# Designing a nanobody against a DUF4440 protein

The target was a DUF4440 domain-containing protein from a Cyclobacteriaceae bacterium, possibly just one domain of it.

Target sequence: MKRITYLMMLAAFAFSCVPEDKFDKATIEQEVRLMLNAYDDSVRTKGLEGEFDFLDNSDEFYWVPPGYKYAINFDSVASILRQTAPQLSYITNEWDTLRVQALSKNYASFSGVVKSVVVTSSNDTIRTKLSETGLAVKRKTGWKLLSGQTNVVR

Starting nanobody (VHH): QVQLVESGGGLVQPGGSLRLSCAASGFKLKFGINSWVRQAPGEGFEWVSSIDPFGDTDDGDSAKGRFTTSRDDAKNTLYLQMSNLQPEDTGVYYCATQHGVVLGVDLYSWGQGTQVTVSS

Here is the predicted structure of the unmutated complex.
Amino acid sequence: MKRITYLMMLAAFAFSCVPEDKFDKATIEQEVRLMLNAYDDSVRTKGLEGEFDFLDNSDEFYWVPPGYKYAINFDSVASILRQTAPQLSYITNEWDTLRVQALSKNYASFSGVVKSVVVTSSNDTIRTKLSETGLAVKRKTGWKLLSGQTNVVR
Amino acid sequence: QVQLVESGGGLVQPGGSLRLSCAASGFKLKFGINSWVRQAPGEGFEWVSSIDPFGDTDDGDSAKGRFTTSRDDAKNTLYLQMSNLQPEDTGVYYCATQHGVVLGVDLYSWGQGTQVTVSS
């Protein structure tokens, strides 16, 4: 009786310690790096309109733009992008540093420094370094940016 | 085509008041951080005040207690109410806006400026 009870308790303990959901961290991190590079390529070729394929259009989305005190939702970000896009003739963003960490099969965090070069429609060239930190989510349509913050690096 | 046009400057006596306006077209001020900046003769630029998309204001030392920044979203116009003006407030007043930036762009647009002269 006591030995059988002990074995059942050990089996229950081992059962409650079933390993977490397995996912290949390296594969997820590679997928997110590919998405972040595709995001940069889309912006370079399409301008700011190229961002829309990579932003999660949902009620869960939020972002803190440079200088903002509070996060804004998808509709506000979309309005800013549409308003700003015609003012740029050229934009490149390139990751100077980039760290990606898989959190699960559907979520990853990223953080890095972006080197941004913008040519305005009036032919002014602006070079900026930005610090970007955020979350990516995997949807049916691929990896998307879910939330985060952008700051200007001095 | 983005434009910022300042108006309301002029000559005023010490202790007087002025209200500056900055009318924006080609974009909406409420989607950016909007600022007043001034330049006195022979001096560099001095930040006066700012208002953010949420209506929160931040004032420079020269503006505290005397100047009030506001924005009318329906008219797409930024205002600076200046009171108790002194000769040291003489200069060209510019409005500037940081366009809201997501994911890698930070832009400013500037107006042409409006002259404020405080003298007896």
């Amino acid at each position: 009786m006591k030995r059988i009870t002990y074995l059942m308790m050990l089996a229950a303990f081992a059962f409650s310690c079933v390993p977490e959901d397995k996912f290949d961290k390296a594969t997820i991190e590679q997928e997110v790096r590919l998405m972040l590079n595709a995001y940069d390529d889309s912006v370079r070729t399409k301008g700011l309109e190229g961002e829309f394929d990579f932003l999660d259009n949902s009620d869960e989305f939020y972002w803190v733009p440079p200088g903002y005190k509070y996060a804004i939702n998808f509709d506000s970000v979309a309005s800013i992008l549409r308003q700003t896009a015609p003012q740029l003739s050229y934009i490149t963003n390139e990751w100077d540093t980039l760290r990606v960490q898989a959190l699960s099969k559907n979520y990853a965090s990223f953080s890095g420094v972006v080197k941004s070069v913008v040519v305005t429609s009036s032919n002014d060239t602006i070079r900026t370094k930005l610090s970007e930190t955020g979350l990516a989510v995997k949807r049916k349509t691929g990896w998307k940016l879910l939330s985060g913050q952008t700051n200007v690096v001095r | 085509q983005v434009q910022l046009v300042e108006s309301g400057g002029g000559l005023v006596q010490p202790g007087g008041s002025l209200r500056l306006s900055c009318a924006a077209s080609g974009f909406k001020l409420k989607f950016g951080i909007n600022s007043w900046v001034r330049q006195a003769p022979g001096e560099g630029f001095e930040w006066v005040s700012s208002i953010d998309p949420f209506g929160d204001t931040d004032d420079g030392d020269s503006a505290k207690g005397r100047f009030t920044t506001s924005r009318d979203d329906a008219k797409n116009t930024l205002y600076l109410q200046m009171s108790n003006l002194q000769p040291e407030d003489t200069g060209v007043y510019y409005c500037a806006t940081q366009h809201g930036v997501v994911l890698g762009v930070d832009l400013y647009s500037w107006g042409q400026g409006t002259q404020v002269t405080v003298s007896s």

In the starting model, the binder's CDR1 lay against the target helix carrying S79, I80 and Q83, and CDR2 met the target loop around Y68 and Y70. CDR3 reached farther, to target Y39, W63 and E132. Numbering is sequential along each chain and follows no antibody scheme. Changed residues are always the binder's, and their contact partners the target's.

All structures and binding effects here were computed, not measured, and may be mistaken. Each variant was built on the baseline, the best design up to that point. Changes came in pairs, so neither partner can take sole credit or blame.

## CDR2 and the CDR3 tip

D52I+L103M changed a CDR2 aspartate that grazed target K69 and a CDR3 leucine that rested on Y39, W63 and E132. Following these changes, the binder was predicted to bind more weakly. I52 packed on K69 and Y70, while M103 kept the leucine's partners and added L145. The added contacts do not explain the decline, though removing an acid near a lysine may have mattered.

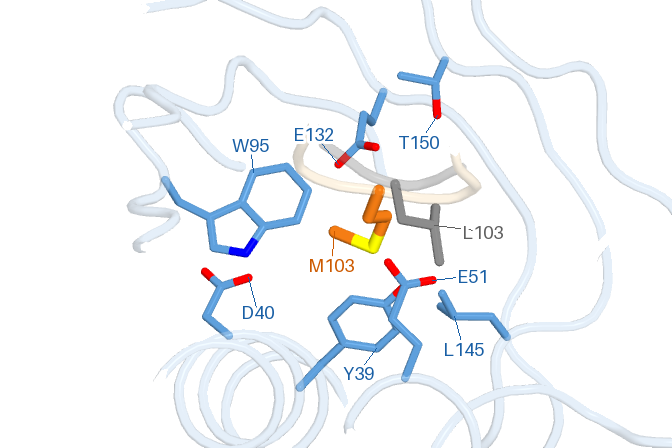
L103M near target Y39, E132 and L145, with the old side chain gray, the new one orange and target residues blue. Throughout, dashed lines are the polar contacts of just the one model drawn; the text counts only contacts that most of the models share.

P53Q+V105A replaced a proline lying on target Y68 and a valine touching L88. Relative to the baseline, the modelled interaction was weaker. Q53 still met Y68. A105 left L88 for V118 and made a backbone hydrogen bond to S116, while binder G104 lost its own. Giving up proline's rigidity or valine's hydrophobic bulk could have been the cost.

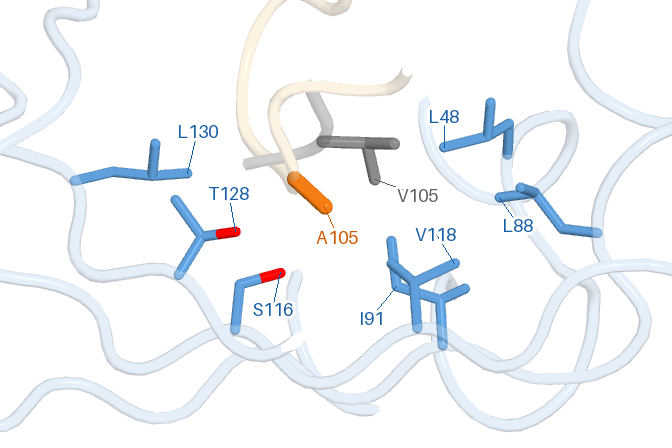
V105A with target L88, S116 and V118.

P53Y+G104F altered the same proline and the glycine whose backbone bonded to target S116. With these changes made, recognition was expected to continue about unaltered. Y53 added I72 and a hydrogen bond to S76. F104 spread over Y39, N93, W95, V114 and E132, but binder L103 lost E132. Filling more space brought no evident benefit.

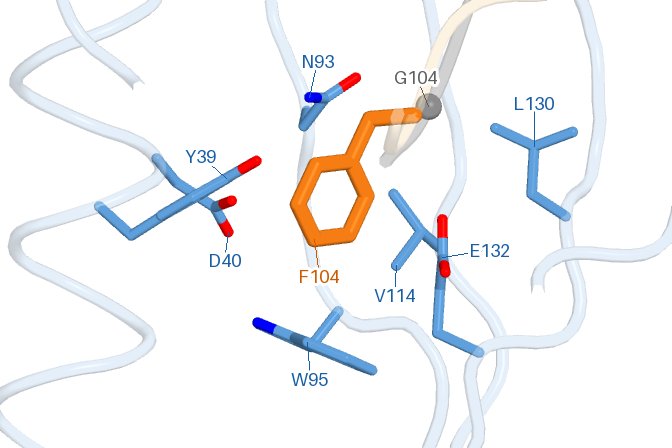
G104F with target Y39, W95, V114 and E132.

## The flanks of the site

F31M+V105L changed the CDR1 phenylalanine lying on target S79, I80 and Q83, and the valine on L88. Modelled in complex, this variant seemed little different as a binder. M31 kept a backbone hydrogen bond to Y68 but packed only on I80, while L105 added L48. Both positions apparently tolerated another hydrophobic side chain, unless loss and gain cancelled.

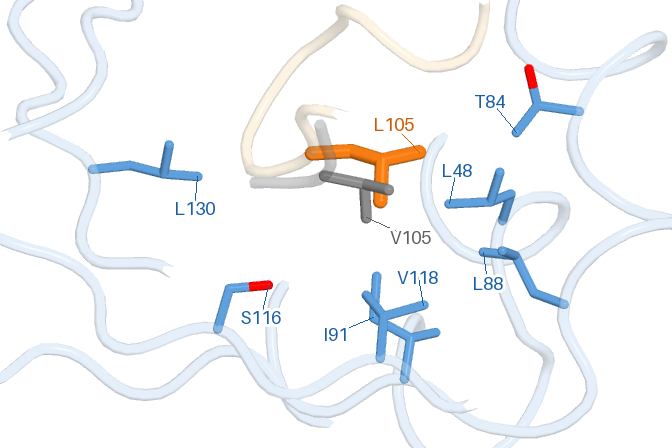
V105L with target L48 and L88.

G32S+F54L replaced a glycine that skimmed target Y68 and a phenylalanine resting on Y70 and I72. Afterwards, predicted binding was about as strong as before. S32 hardly engaged the target, and L54 kept Y70 but lost I72. Small gains nearby, including binder D52 on Y70, may have compensated for the missing ring.

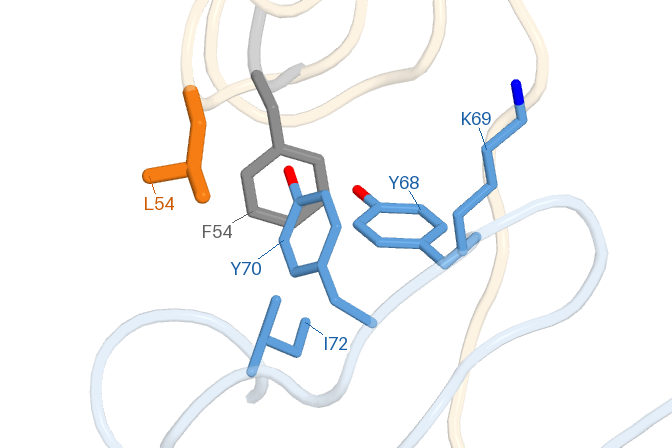
F54L with target Y70 and I72.

P53V+L107K changed the proline on target Y68 and a leucine loosely approaching T84, L88, V118 and I126. Against the baseline, the computed interaction was weaker. The complex could not be placed reliably, so no new contacts could be read. A charge beside that largely hydrophobic patch was one possible cause, and the loss of proline another.

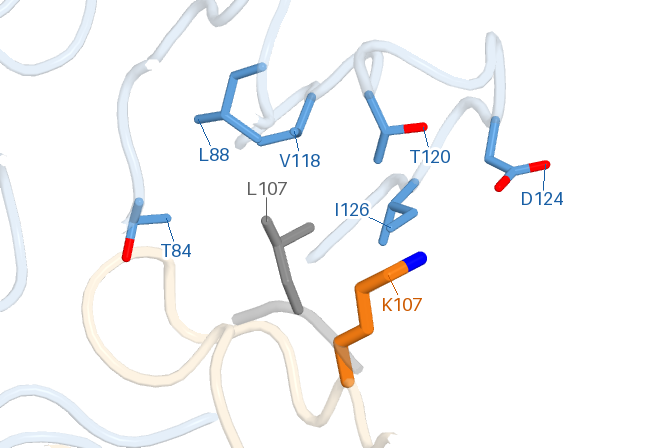
L107K with target T84, L88, V118 and I126.

V105W+L107F put aromatic rings in place of the valine and leucine near target L88. Recognition was predicted to stay much the same. W105 packed on L88, I91 and V118, and F107 on Q87, L88 and I126. However, binder L103 lost E132 and binder D106 lost V152, suggesting that the rings traded one set of contacts for another.

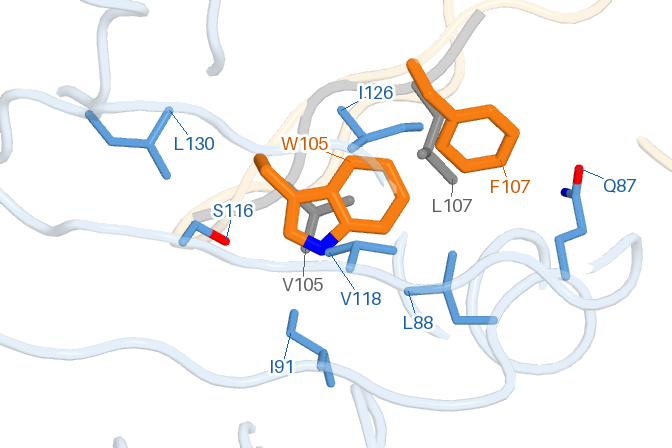
V105W+L107F with target Q87, L88, I91, V118 and I126.

## Around target Y39, E51 and Y68

D52K+L103R placed positive charges at the aspartate near target K69 and the leucine on Y39, W63 and E132. The modelled variant appeared to be a weaker binder. R103 formed salt bridges with D40 and E132, but left W63, and binder Q98 and G104 lost hydrogen bonds. K52 lay against K69, a like charge. Repulsion there, or displacement of CDR3, may have outweighed the salt bridges.

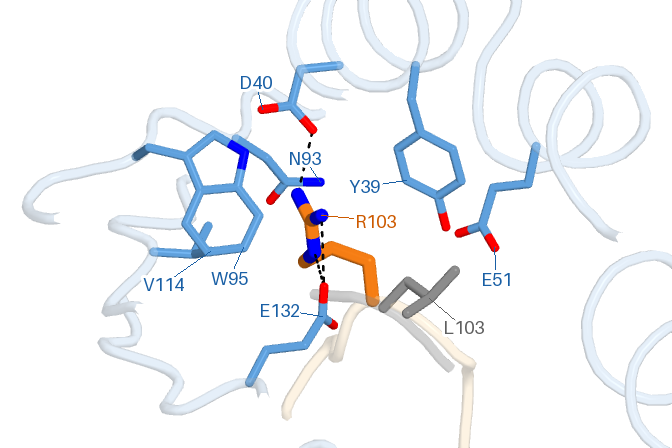
L103R with target Y39, D40 and E132.

V102P+L103S changed the valine on target W63 and V77, together with that same leucine. Following these changes, predicted binding was far stronger, and this became the baseline. P102 kept both partners and added L55 and a backbone hydrogen bond to T150. S103 hydrogen-bonded through its backbone to Y39, E51 and N93, and through its side chain to E51. Binder G100 also gained a backbone bond to Y68. Proline probably stiffened the loop, while the small serine let its backbone approach polar partners.

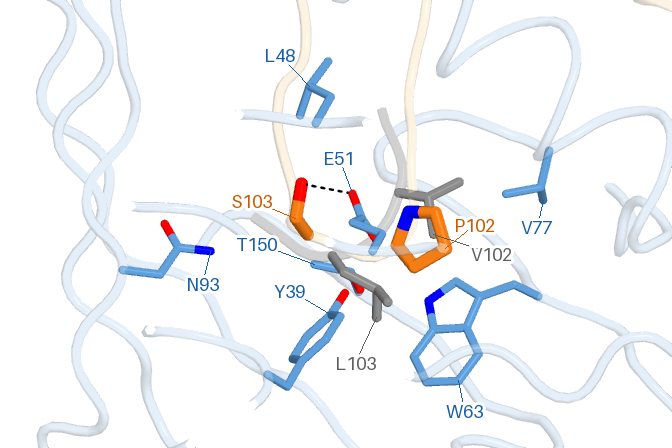
V102P+L103S with target Y39, E51, W63, N93 and T150.

P53W+D56L replaced the proline on target Y68 and an aspartate that now made a salt bridge with K69 and a hydrogen bond to Y70. Relative to the new baseline, the predicted interaction was far weaker. L56 only packed on Y70, and W53 left Y68 for I72 and S76. Binder G100 lost its Y68 bond too. Since position 53 had once tolerated tyrosine, the missing acid was a plausible contributor.

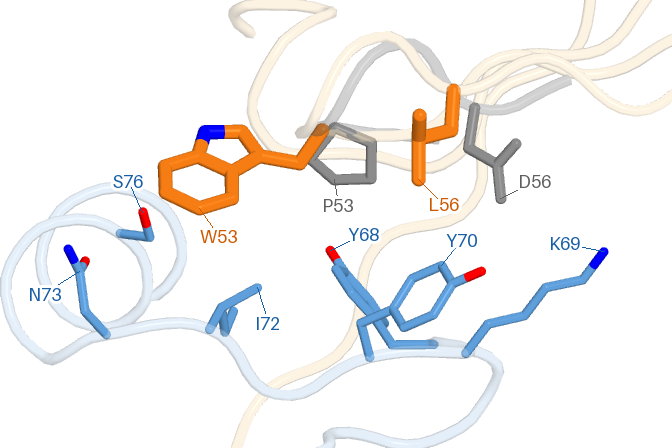
P53W+D56L with target Y68, K69, Y70, I72 and S76.

F31L+V101T changed the phenylalanine, now on target S76, S79 and I80, and a valine on I80 and L81. Recognition was expected to improve, and both changes were carried forward. L31 retained S79, I80 and the backbone bond to Y68. T101 packed on L48 and L81 and hydrogen-bonded to E51, while binder H99 gained a bond to T84. Threonine likely suited this mixed surface by combining valine's shape with a hydroxyl.

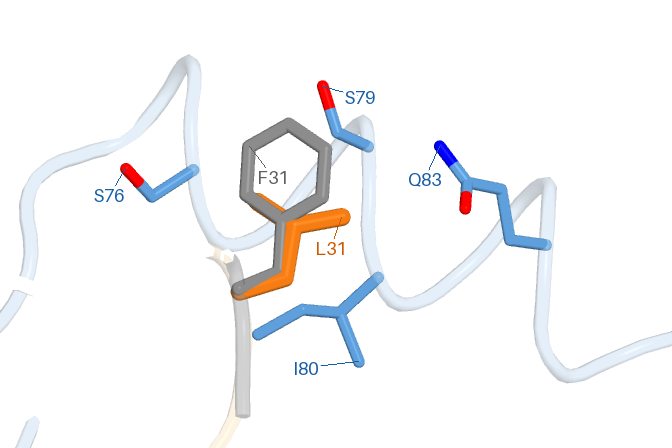
F31L with target S76, S79 and I80.

H99W+S103L altered the histidine on target T84 and the serine bonded to Y39, E51 and N93. In the modelled complex, this variant looked like a weaker binder. W99 still hydrogen-bonded to T84, but L103 merely packed on Y39, with all the serine's bonds gone. Binder L107 also lost Q87 and L88. This supported the idea that position 103 needed a small, polar residue.

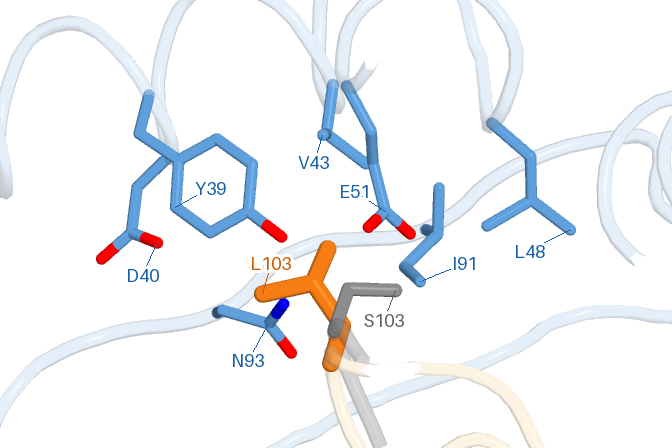
S103L with target Y39, E51 and N93.

## The Q83 helix and neighbouring contacts

K28E+Q98R changed a lysine that touched target Q83 and bonded to it through the backbone, and a glutamine that only brushed P66, G67 and Y68. Afterwards, the binder was predicted to bind more strongly, and the baseline took both changes. E28 added a side-chain hydrogen bond to Q83, whose amide can donate to a carboxylate. That was the visible gain; R98 remained marginal, so its contacts explained nothing.

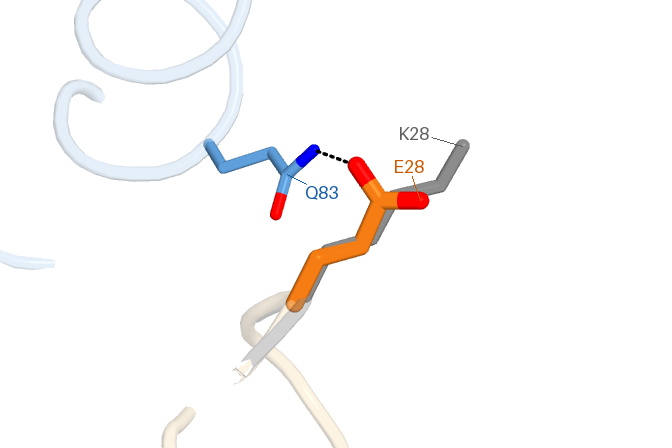
K28E with target Q83.

P102F+V105Y replaced the proline on target L55, W63 and V77, and the valine on L88. Compared with the baseline, the computed interaction was weaker. F102 kept the packing but lost the backbone bond to T150, and Y105 left L88, only grazing L130. Tryptophan had fitted at 105 on an earlier baseline, so size alone was an unlikely explanation. The loop may have depended on proline's shape.

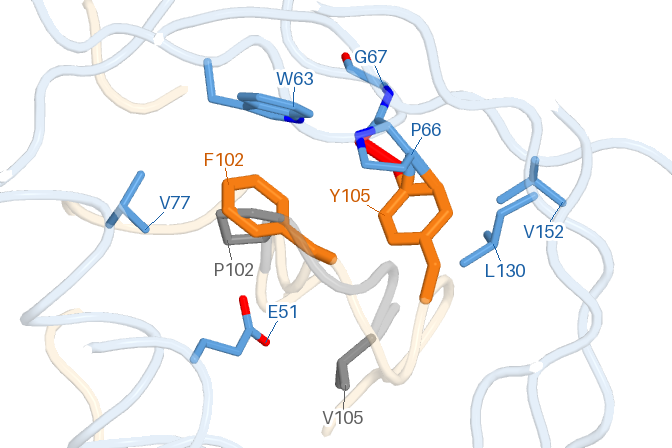
P102F+V105Y with target W63, V77 and L130.

L31N+S103E changed the leucine lying along target S76, S79 and I80, and the serine bonded to E51. With these changes, recognition was predicted to deteriorate sharply. N31 hydrogen-bonded to S79 and still touched I80. E103 kept only its backbone bond to N93 and brought a negative charge close to E51, while binder T101 lost its E51 bond. Repulsion probably disrupted this polar network.

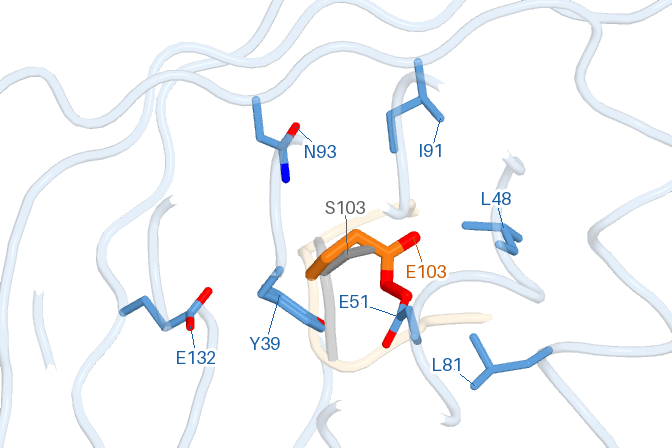
S103E with target Y39, E51 and N93.

D106G+L107I altered an aspartate packed on target P66 and V152 and a leucine now on Q87 and L88. This variant, modelled with the target, was seemingly a weaker binder. G106 had no lasting contact, and I107 kept L88 but exchanged Q87 for T84. Glycine may have both removed packing and loosened the loop.

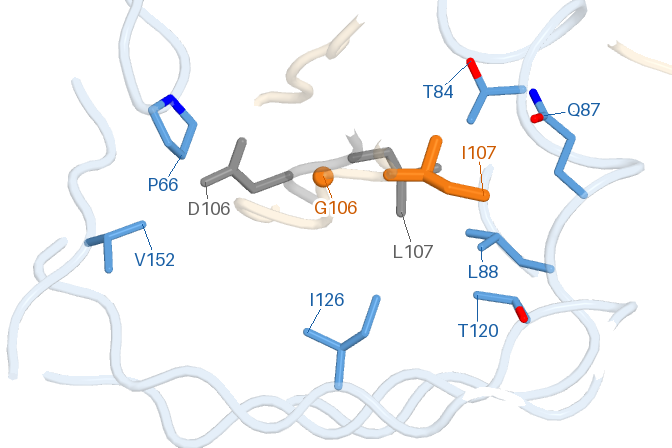
D106G+L107I with target P66, T84, Q87, L88 and V152.

E28M+P53R replaced the glutamate bonded to target Q83 and the proline on Y68. Following these changes, modelled binding was weaker. M28 lost the side-chain hydrogen bond, and R53 moved to I72 and S76. Binder D56 lost its salt bridge with K69, and binder F54 left I72, suggesting that CDR2 had been unsettled.

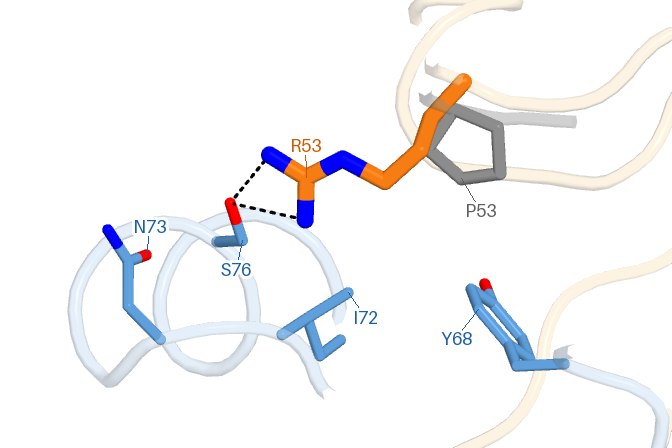
P53R with target Y68, I72 and S76.

S103R+D106N changed the serine bonded to target Y39, E51 and N93, and the aspartate on P66 and V152. Relative to the baseline, the predicted interaction was weaker. R103 again formed salt bridges with D40 and E132, but gave up the serine's hydrogen bonds, and N106 hardly reached its partners. Charge pairing apparently could not replace a close backbone fit.

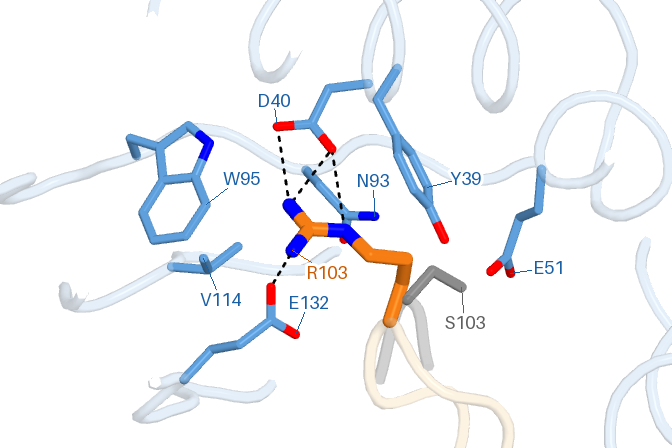
S103R with target Y39, D40, E51 and E132.

## What this target wants

The best design carried K28E+F31L+Q98R+V101T+V102P+L103S. It was predicted to bind far better than the start, with a confidently modelled interface.

Final sequence: QVQLVESGGGLVQPGGSLRLSCAASGFELKLGINSWVRQAPGEGFEWVSSIDPFGDTDDGDSAKGRFTTSRDDAKNTLYLQMSNLQPEDTGVYYCATRHGTPSGVDLYSWGQGTQVTVSS

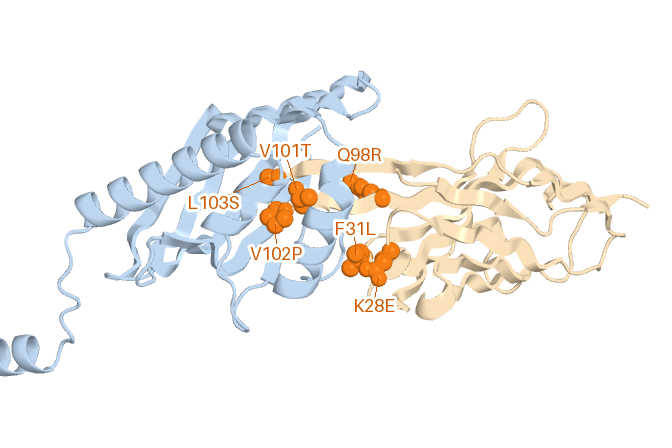
The whole final complex, with the target pale blue, the binder pale orange and side chains that differ from the start as orange spheres.

The predictions favored a compact CDR3 tip rich in hydrogen bonds: threonine at 101 toward target E51, proline at 102 against L55, W63 and V77, and serine at 103 among Y39, E51 and N93. Behind it, they favored keeping binder D106 on target P66 and V152, and hydrophobic residues at 105 and 107 against L88.

In CDR1, the models preferred glutamate at 28 for target Q83 and a hydrophobic residue at 31 for I80. In CDR2, they favored retaining proline at 53 on target Y68 and an acid at 56 for K69.

The predictions argued against long or charged side chains at 103, especially an acid beside target E51, and against removing the acids facing K69. Larger aromatic rings often added contacts, but never improved predicted binding.